Biochemist: The target is a bacterial response regulatory domain-containing protein, with this sequence: MEKKQAPLHALVLDADPALSRRVAHSLSEKDYMVVTASSKEEALNMLKAQSIQLAVLGNPTKDGSCFDLLKDFVKTSPLTSLILISDAPGKEIHEKAEGFGILGHVSRSYSPEEIQKLLEKFERINQLL

The starting minibinder is: MFERIEELIARGMSESDRDIVMFFRRMLRELLREAKEDGGDEEQLIEVAVEFRKFLNYIIDRL

The predicted pose of the binder on its target:
């Protein structure tokens, strides 16, 4: 390369290192370039420092809520698509997250099929950006 | 980029939807530039970004 067609860059944020590694592995299997953050501040700095097209957002602290991340992520990188990893009930996700235009959500025990479906949607949305 | 948009039109995205996407992209890029230059309207940036994301979801969910 020869420059490949632009690889997609993803950021993963969750306070649990095991979940972060699992999500990063899932994305790497789909040829994404993945960075992981262990705090909200680290993740926002990464968004400012590099071109990231997808952010997969779990809990920012052991007791924190992914919903508290949304305004700052939209403000900091308005073109980055957002996937939430949350075990919150669907009604709560609808009330707290869908108004920010998230791409979608999966549970913390997501299946490969669930994440693949969201990544296919992301790639179609990214074509419009 | 042109080729990708034309593929979506072929699958049912209307020319009106395409025009709205292009308008949002331009407006959002201008607002983002202004925000980085310390003169931007943060509230307007967030509002436009949210509406663009919702519109993109609406389009893609119907394809």

Structural biologist: Every structure and outcome here comes from computation, not measurement.

Biochemist: The first trial changes the binder's leucine 8 to isoleucine, isoleucine 46 to glutamate, alanine 49 to leucine and leucine 56 to phenylalanine. What is the predicted binding consequence?

Structural biologist: Decline, and a steep one. The original residues lie against the target's Leu128, Lys71, Lys75, Pro78, Ile125 and Leu129. The variant has no reliable pose, so I cannot single out a cause.

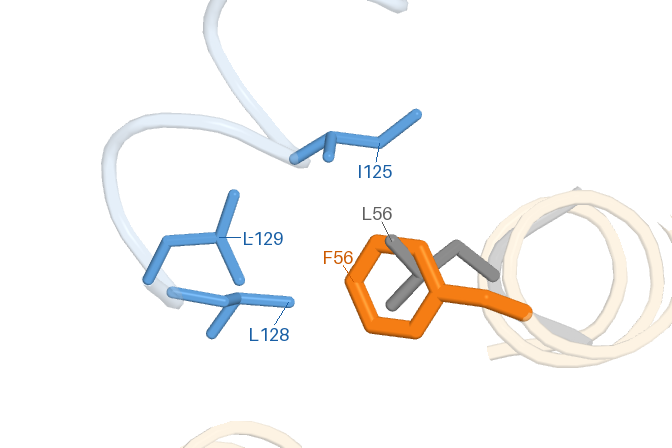
Leucine 56 to phenylalanine near target Ile125, Leu128 and Leu129, with the old side chain gray, the new orange and target residues blue. Each close-up shows one of several predicted models, with close polar atoms joined by dashes; the discussion ignores those that don't recur across predictions.

Biochemist: Could valine 50 to glycine give the binder a tighter hold?

Structural biologist: Yes, a tighter predicted hold. Val50, in helix 3, rests on the target's Phe100. Glycine only grazes that loop, and binder Ile46 now reaches Phe100, perhaps because the helix has room to settle. This becomes the parent sequence.

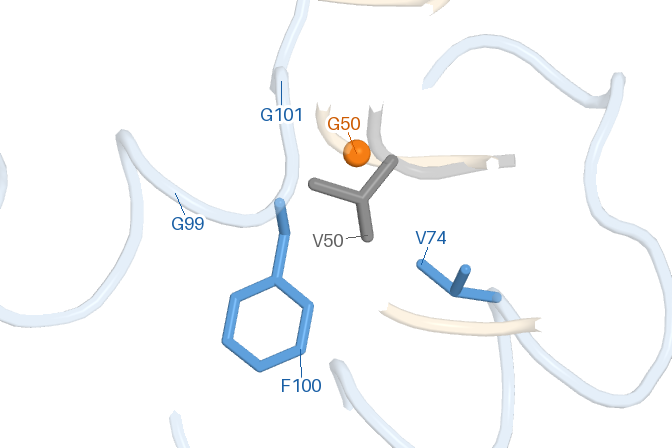
Valine 50 to glycine, with target Val74, Gly99, Phe100 and Gly101.

Biochemist: Is leucine 45 to methionine with leucine 56 to proline harmful or helpful?

Structural biologist: Very harmful, the prediction says. Leu45 covers the target's Lys75 and Pro78, and Leu56 its Ile125 and Leu128. No dependable pose remains. Proline may disrupt helix 3, though it isn't tested alone.

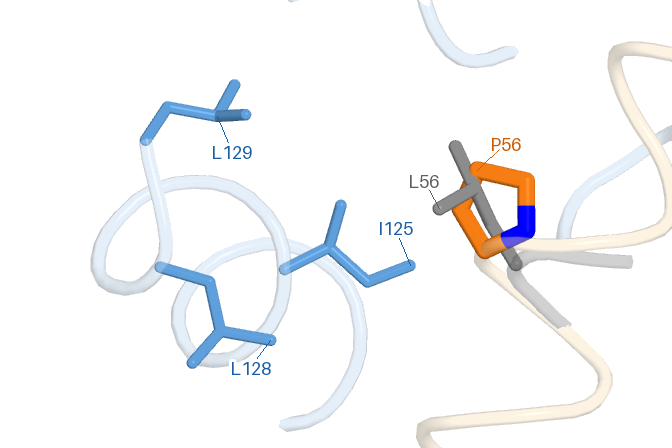
Leucine 56 to proline, with target Ile125, Leu128 and Leu129.

Biochemist: Briefly, what is the expected effect of isoleucine 46 to tyrosine?

Structural biologist: It is expected to diminish binding greatly. Both side chains touch the target's Lys71, Val74, Lys75 and Phe100, but elsewhere binder Leu45 loses target Lys75, and binder Arg25 its hydrogen bond to target Leu129. I infer that the bulky ring unsettles the fit.

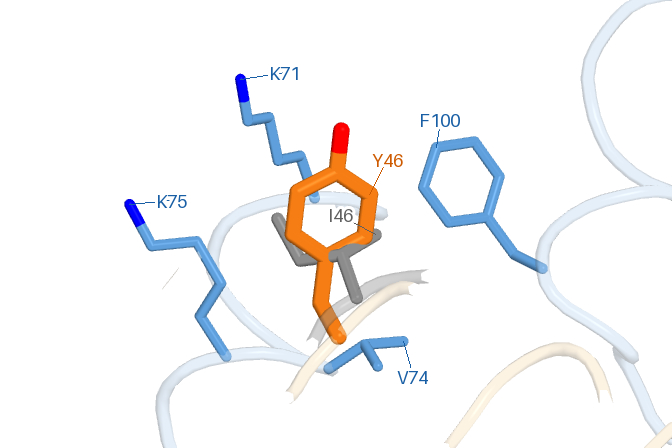
Isoleucine 46 to tyrosine, with target Lys71, Val74, Lys75 and Phe100.

Biochemist: After leucine 56 to glutamate, does it bind worse than the parent sequence?

Structural biologist: Yes, far worse in the prediction. Leucine nestles against the target's Ile125 and Leu128, whereas glutamate just brushes Ile125. A charge probably suits this hydrophobic patch poorly.

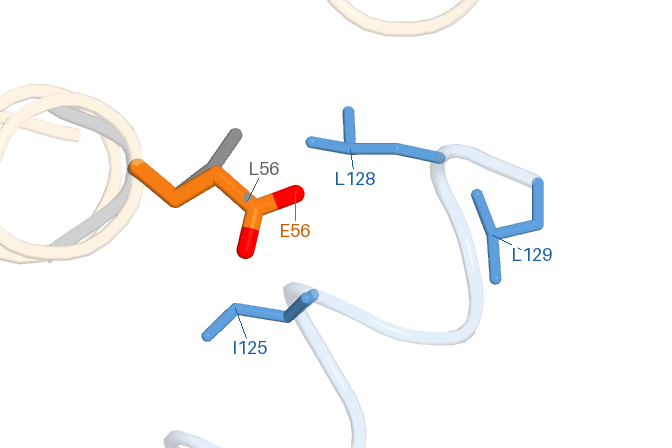
Leucine 56 to glutamate, with target Ile125, Leu128 and Leu129.

Biochemist: With leucine 32 to tyrosine, phenylalanine 52 to tyrosine, arginine 53 to threonine and aspartate 61 to arginine, is binding tightened or loosened?

Structural biologist: Greatly loosened, by the look of the model. The pose shifts, and Tyr52 only skims the target's Leu79 and Leu129. Short Thr53 lacks arginine's hydrogen bonds to the target backbone at Ser77, Pro78 and Thr80, and Arg61 forfeits the salt bridge to target Lys121. Any of these could contribute.

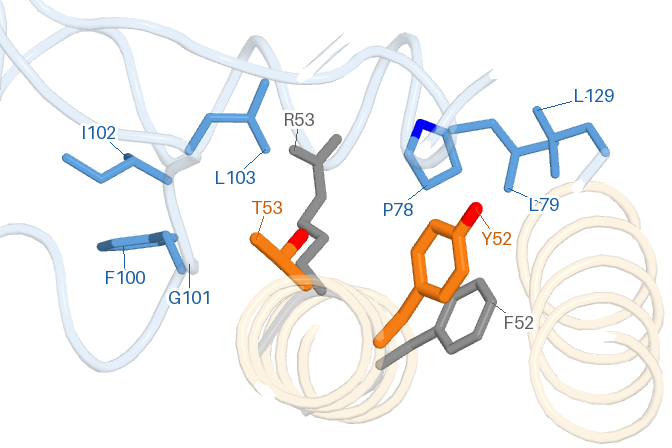
Arginine 53 to threonine and phenylalanine 52 to tyrosine, with target Pro78, Leu79, Phe100, Gly101, Ile102 and Leu129.

Biochemist: What binding consequence is predicted for methionine 13 to leucine?

Structural biologist: None to speak of. This loop methionine hardly reaches the target's Leu128, and leucine makes no lasting contact, so little seems at stake.

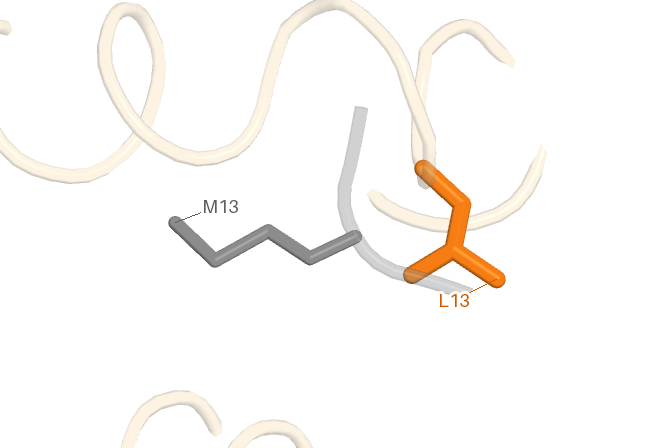
Methionine 13 to leucine, with the old binder laid onto the new pose and no target residue close enough to draw.

Biochemist: Could leucine 32 to methionine, phenylalanine 52 to leucine, lysine 54 to threonine and aspartate 61 to glutamate strengthen the hold?

Structural biologist: No, the modelled hold is much looser. Met32 keeps the target's Pro78, Glu61 keeps the salt bridge, and position 54 stays marginal. Leu52, however, loses the target's Leu79 and Leu129, making the missing ring my suspect, though an unproven one.

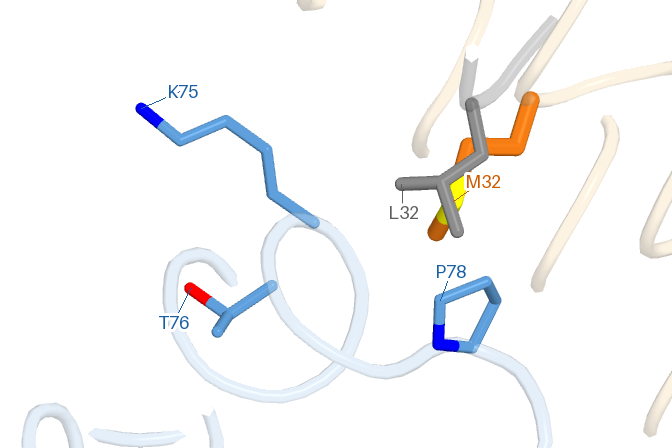
Leucine 32 to methionine, with target Lys75, Thr76 and Pro78.

Biochemist: Does methionine 1 to serine with leucine 32 to histidine harm or help the complex?

Structural biologist: It is predicted to help. Position 1 has no stable contact either way. In helix 2, His32 retains leucine's packing on the target's Pro78 and adds hydrogen bonds to the backbone of Lys75 and Thr76. That polar ring is the likelier contributor, and both changes enter the parent sequence.

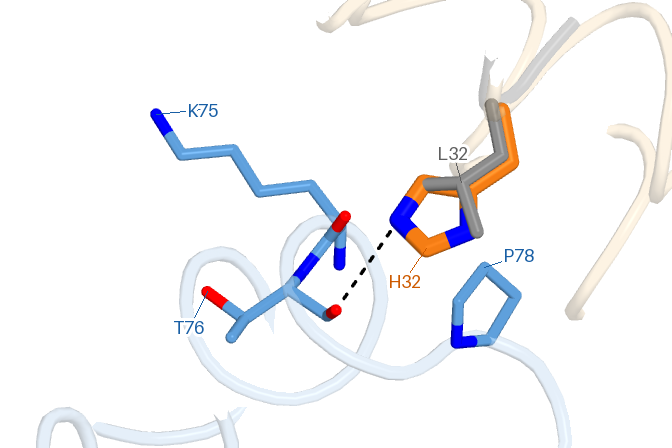
Leucine 32 to histidine, with target Lys75, Thr76 and Pro78.

Biochemist: What should I expect from glycine 50 to valine with isoleucine 60 to valine?

Structural biologist: No real effect on binding is expected. Val50 takes the target's Phe100 back from binder Ile46, while the shorter Val60 keeps target Arg124 and Ile125 but loses Leu128. So glycine's earlier advantage may depend on context. The parent sequence keeps Gly50.

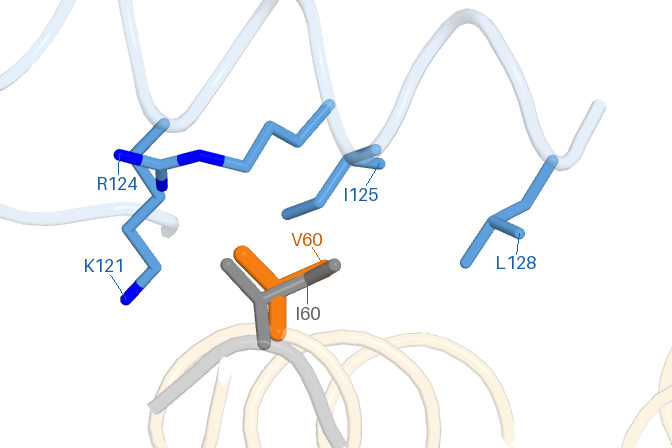
Isoleucine 60 to valine, with target Lys121, Arg124, Ile125 and Leu128.

Biochemist: Is it a worse binder after glutamate 3 to glutamine and isoleucine 60 to valine?

Structural biologist: No, predicted binding is about the same. Position 3 stays off the interface. Val60 again gives up the target's Leu128, but binder Ile59 picks it up, possibly compensating.

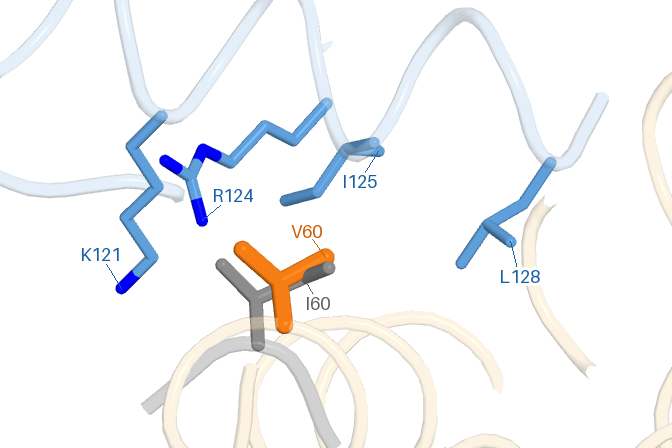
Isoleucine 60 to valine, with target Lys121, Arg124, Ile125 and Leu128.

Biochemist: Do arginine 25 to histidine and lysine 54 to glutamate tighten or loosen binding?

Structural biologist: Seemingly neither, in the model. Position 25 trades a hydrogen bond to the target's Leu129 backbone for packing on Leu79. Position 54 trades contact with target Glu98 for a hydrogen bond to the Gly99 backbone. The exchanges may balance.

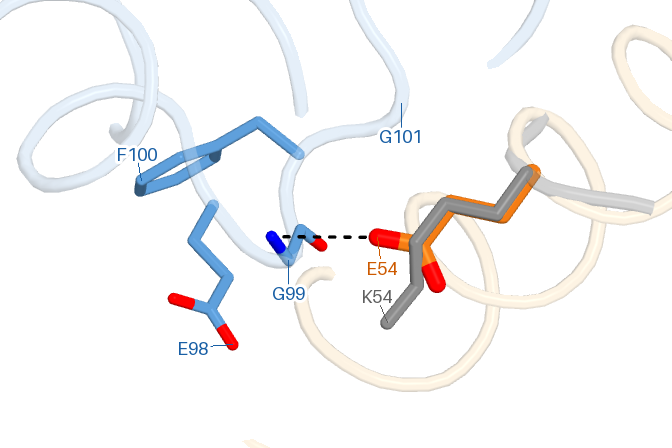
Lysine 54 to glutamate, with target Glu98, Gly99, Phe100 and Gly101.

Biochemist: How would you sum up the prediction for isoleucine 9 to methionine with alanine 49 to phenylalanine?

Structural biologist: A sharp decline. Position 9 stays clear of the target. Phe49 presses on the target's Val74 and Pro78, which alanine scarcely meets, but binder Phe52 loses target Leu79, and binder Arg53 its bond to target Ser77. The ring may be wedging the surfaces apart.

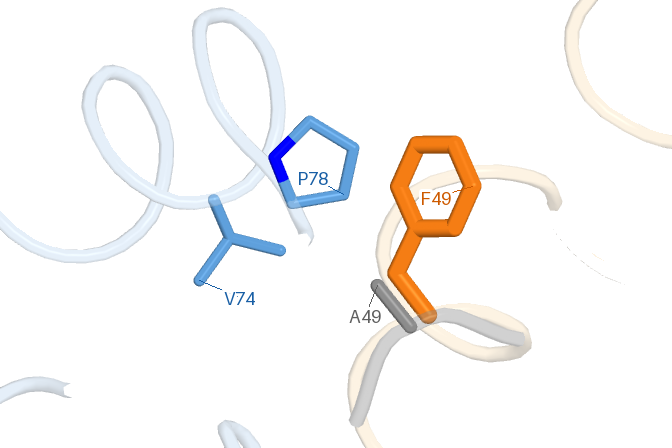
Alanine 49 to phenylalanine, with target Val74 and Pro78.

Biochemist: Could phenylalanine 2 to arginine, glutamate 3 to arginine, arginine 53 to lysine and asparagine 57 to glutamine give a tighter hold?

Structural biologist: Yes, the computed hold is tighter. Neither new arginine settles on the target. Lys53 preserves the hydrogen bonds to the target's Pro78 and Thr80 backbone. Gln57, longer than asparagine, keeps the bond to target Ile102 and adds bonds to Gly101 and Lys121, although binder Asp61 loses its salt bridge. Glutamine's reach may help, but the credit can't be divided. All four join the parent sequence.

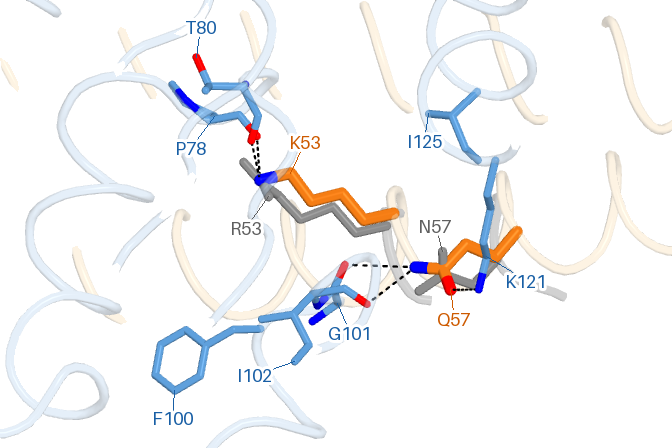
Arginine 53 to lysine and asparagine 57 to glutamine, with target Pro78, Thr80, Gly101, Ile102, Lys121 and Ile125.

Biochemist: Is glutamate 6 to arginine with isoleucine 60 to valine harmful or helpful?

Structural biologist: Neither; it is predicted to be roughly neutral. Position 6 doesn't engage the target, and Val60 keeps isoleucine's contacts. Binder Arg4 and Leu8 lose contacts along the target's Asn126 to Leu128, apparently at little cost.

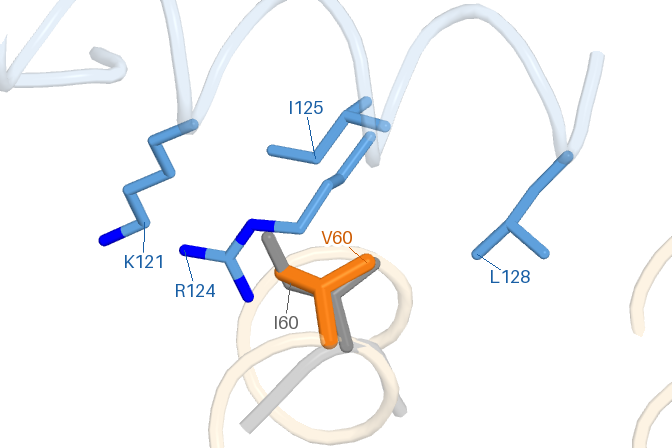
Isoleucine 60 to valine, with target Lys121, Arg124, Ile125 and Leu128.

Biochemist: What is the expected effect of isoleucine 5 to leucine with isoleucine 60 to valine?

Structural biologist: Binding is expected to stay much the same. Leu5, in helix 1, sits more fully on the target's Leu128, while Val60 lets go of target Lys121. Position 60 seems to accept either branched side chain.

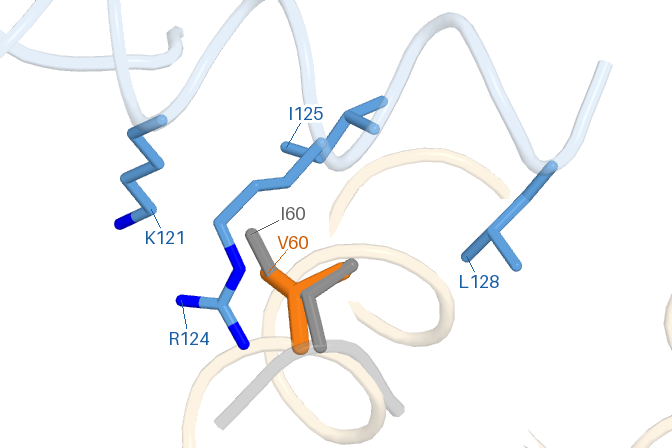
Isoleucine 60 to valine, with target Lys121, Arg124, Ile125 and Leu128.

Biochemist: Does it bind worse after glutamate 6 to arginine and arginine 29 to glutamate?

Structural biologist: No, about equally well in the prediction. Neither position holds the target before or after, which may be why reversing their charges matters little.

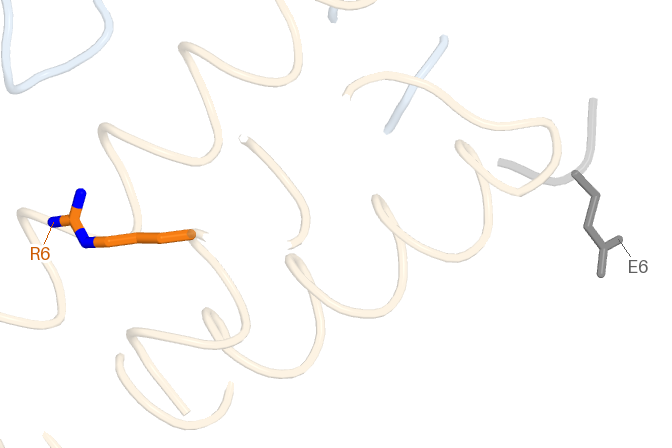
Glutamate 6 to arginine, with the old binder laid onto the new pose and no target residue close enough to draw.

Biochemist: With glutamate 7 to aspartate, leucine 8 to isoleucine, glutamate 42 to phenylalanine and leucine 56 to isoleucine, is binding tightened or loosened?

Structural biologist: Loosened, going by the model. Position 7 is peripheral, but Ile8 loses the target's Leu128 and Ile56 its Leu129. Phe42 still touches target Lys75 but cannot form glutamate's salt bridge. These losses plausibly add up.

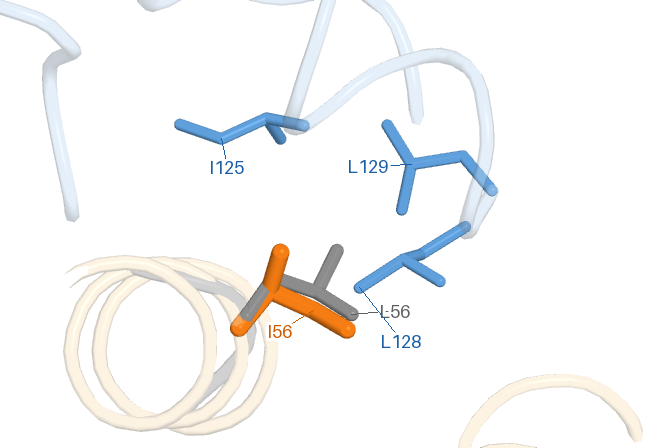
Leucine 56 to isoleucine, with target Ile125, Leu128 and Leu129.

Biochemist: And the predicted consequence of histidine 32 to phenylalanine, glutamate 43 to glutamine, leucine 56 to phenylalanine and glutamine 57 to isoleucine?

Structural biologist: A large decline. The nonpolar Phe32 and Ile57 drop their predecessors' hydrogen bonds to the target, Gln43 gives up a salt bridge to target Lys71, and Phe56 loses target Leu128. Lost polar anchoring is a likely cause, though no change is isolated.

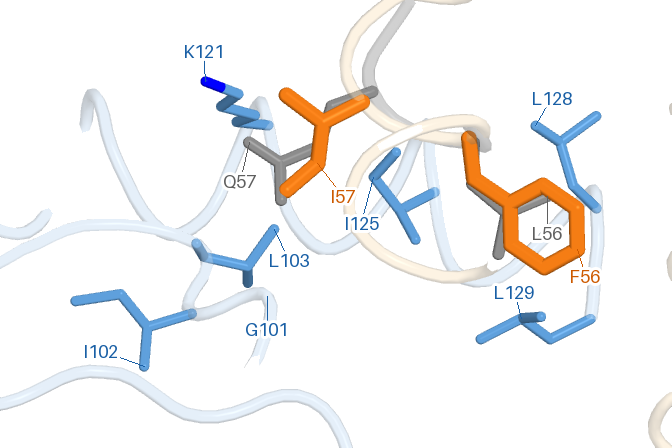
Glutamine 57 to isoleucine and leucine 56 to phenylalanine, with target Gly101, Ile102, Lys121, Ile125, Leu128 and Leu129.

Biochemist: Which design comes out best overall?

Structural biologist: The parent sequence carrying Ser1, Arg2, Arg3, His32, Gly50, Lys53 and Gln57. It is predicted to bind far better than the start, with a confidently modelled interface: SRRRIEELIARGMSESDRDIVMFFRRMLRELHREAKEDGGDEEQLIEVAGEFKKFLQYIIDRL

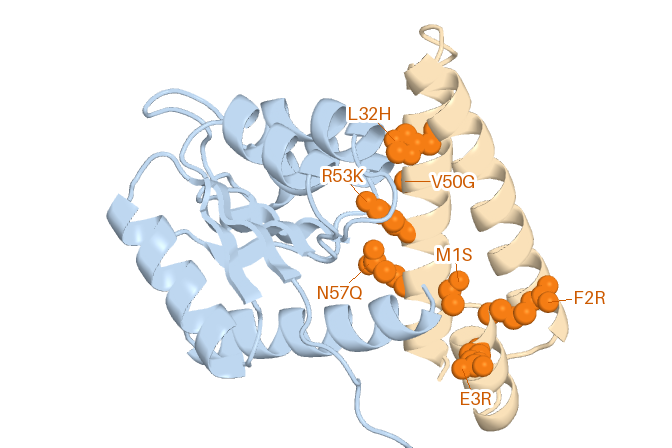
The final complex, with the target pale blue, the binder pale orange and side chains that differ from the start as orange spheres.

Biochemist: So what does this target want from a binder?

Structural biologist: The predictions favor hydrophobic packing along helix 3. That means Leu56 against the target's Ile125, Leu128 and Leu129, with isoleucine or valine at binder position 60, Phe52 against target Leu79 and Leu129, and Ile46 against target Val74 and Phe100. Small residues seem to suit binder positions 49 and 50.

They also favor hydrogen-bond donors that reach the target's backbone: His32 to Lys75 and Thr76, lysine or arginine at 53 to Pro78 and Thr80, and Gln57 to Gly101 and Ile102. Binder Glu42 and Glu43 pair with the target's Lys75 and Lys71.

The clearest things to avoid, each tested alone, are tyrosine at binder position 46 and glutamate at 56. On evidence from combined changes, the predictions also disfavor other replacements for Leu56 or Phe52, bulk at 49, and stripping away those hydrogen bonds and salt bridges.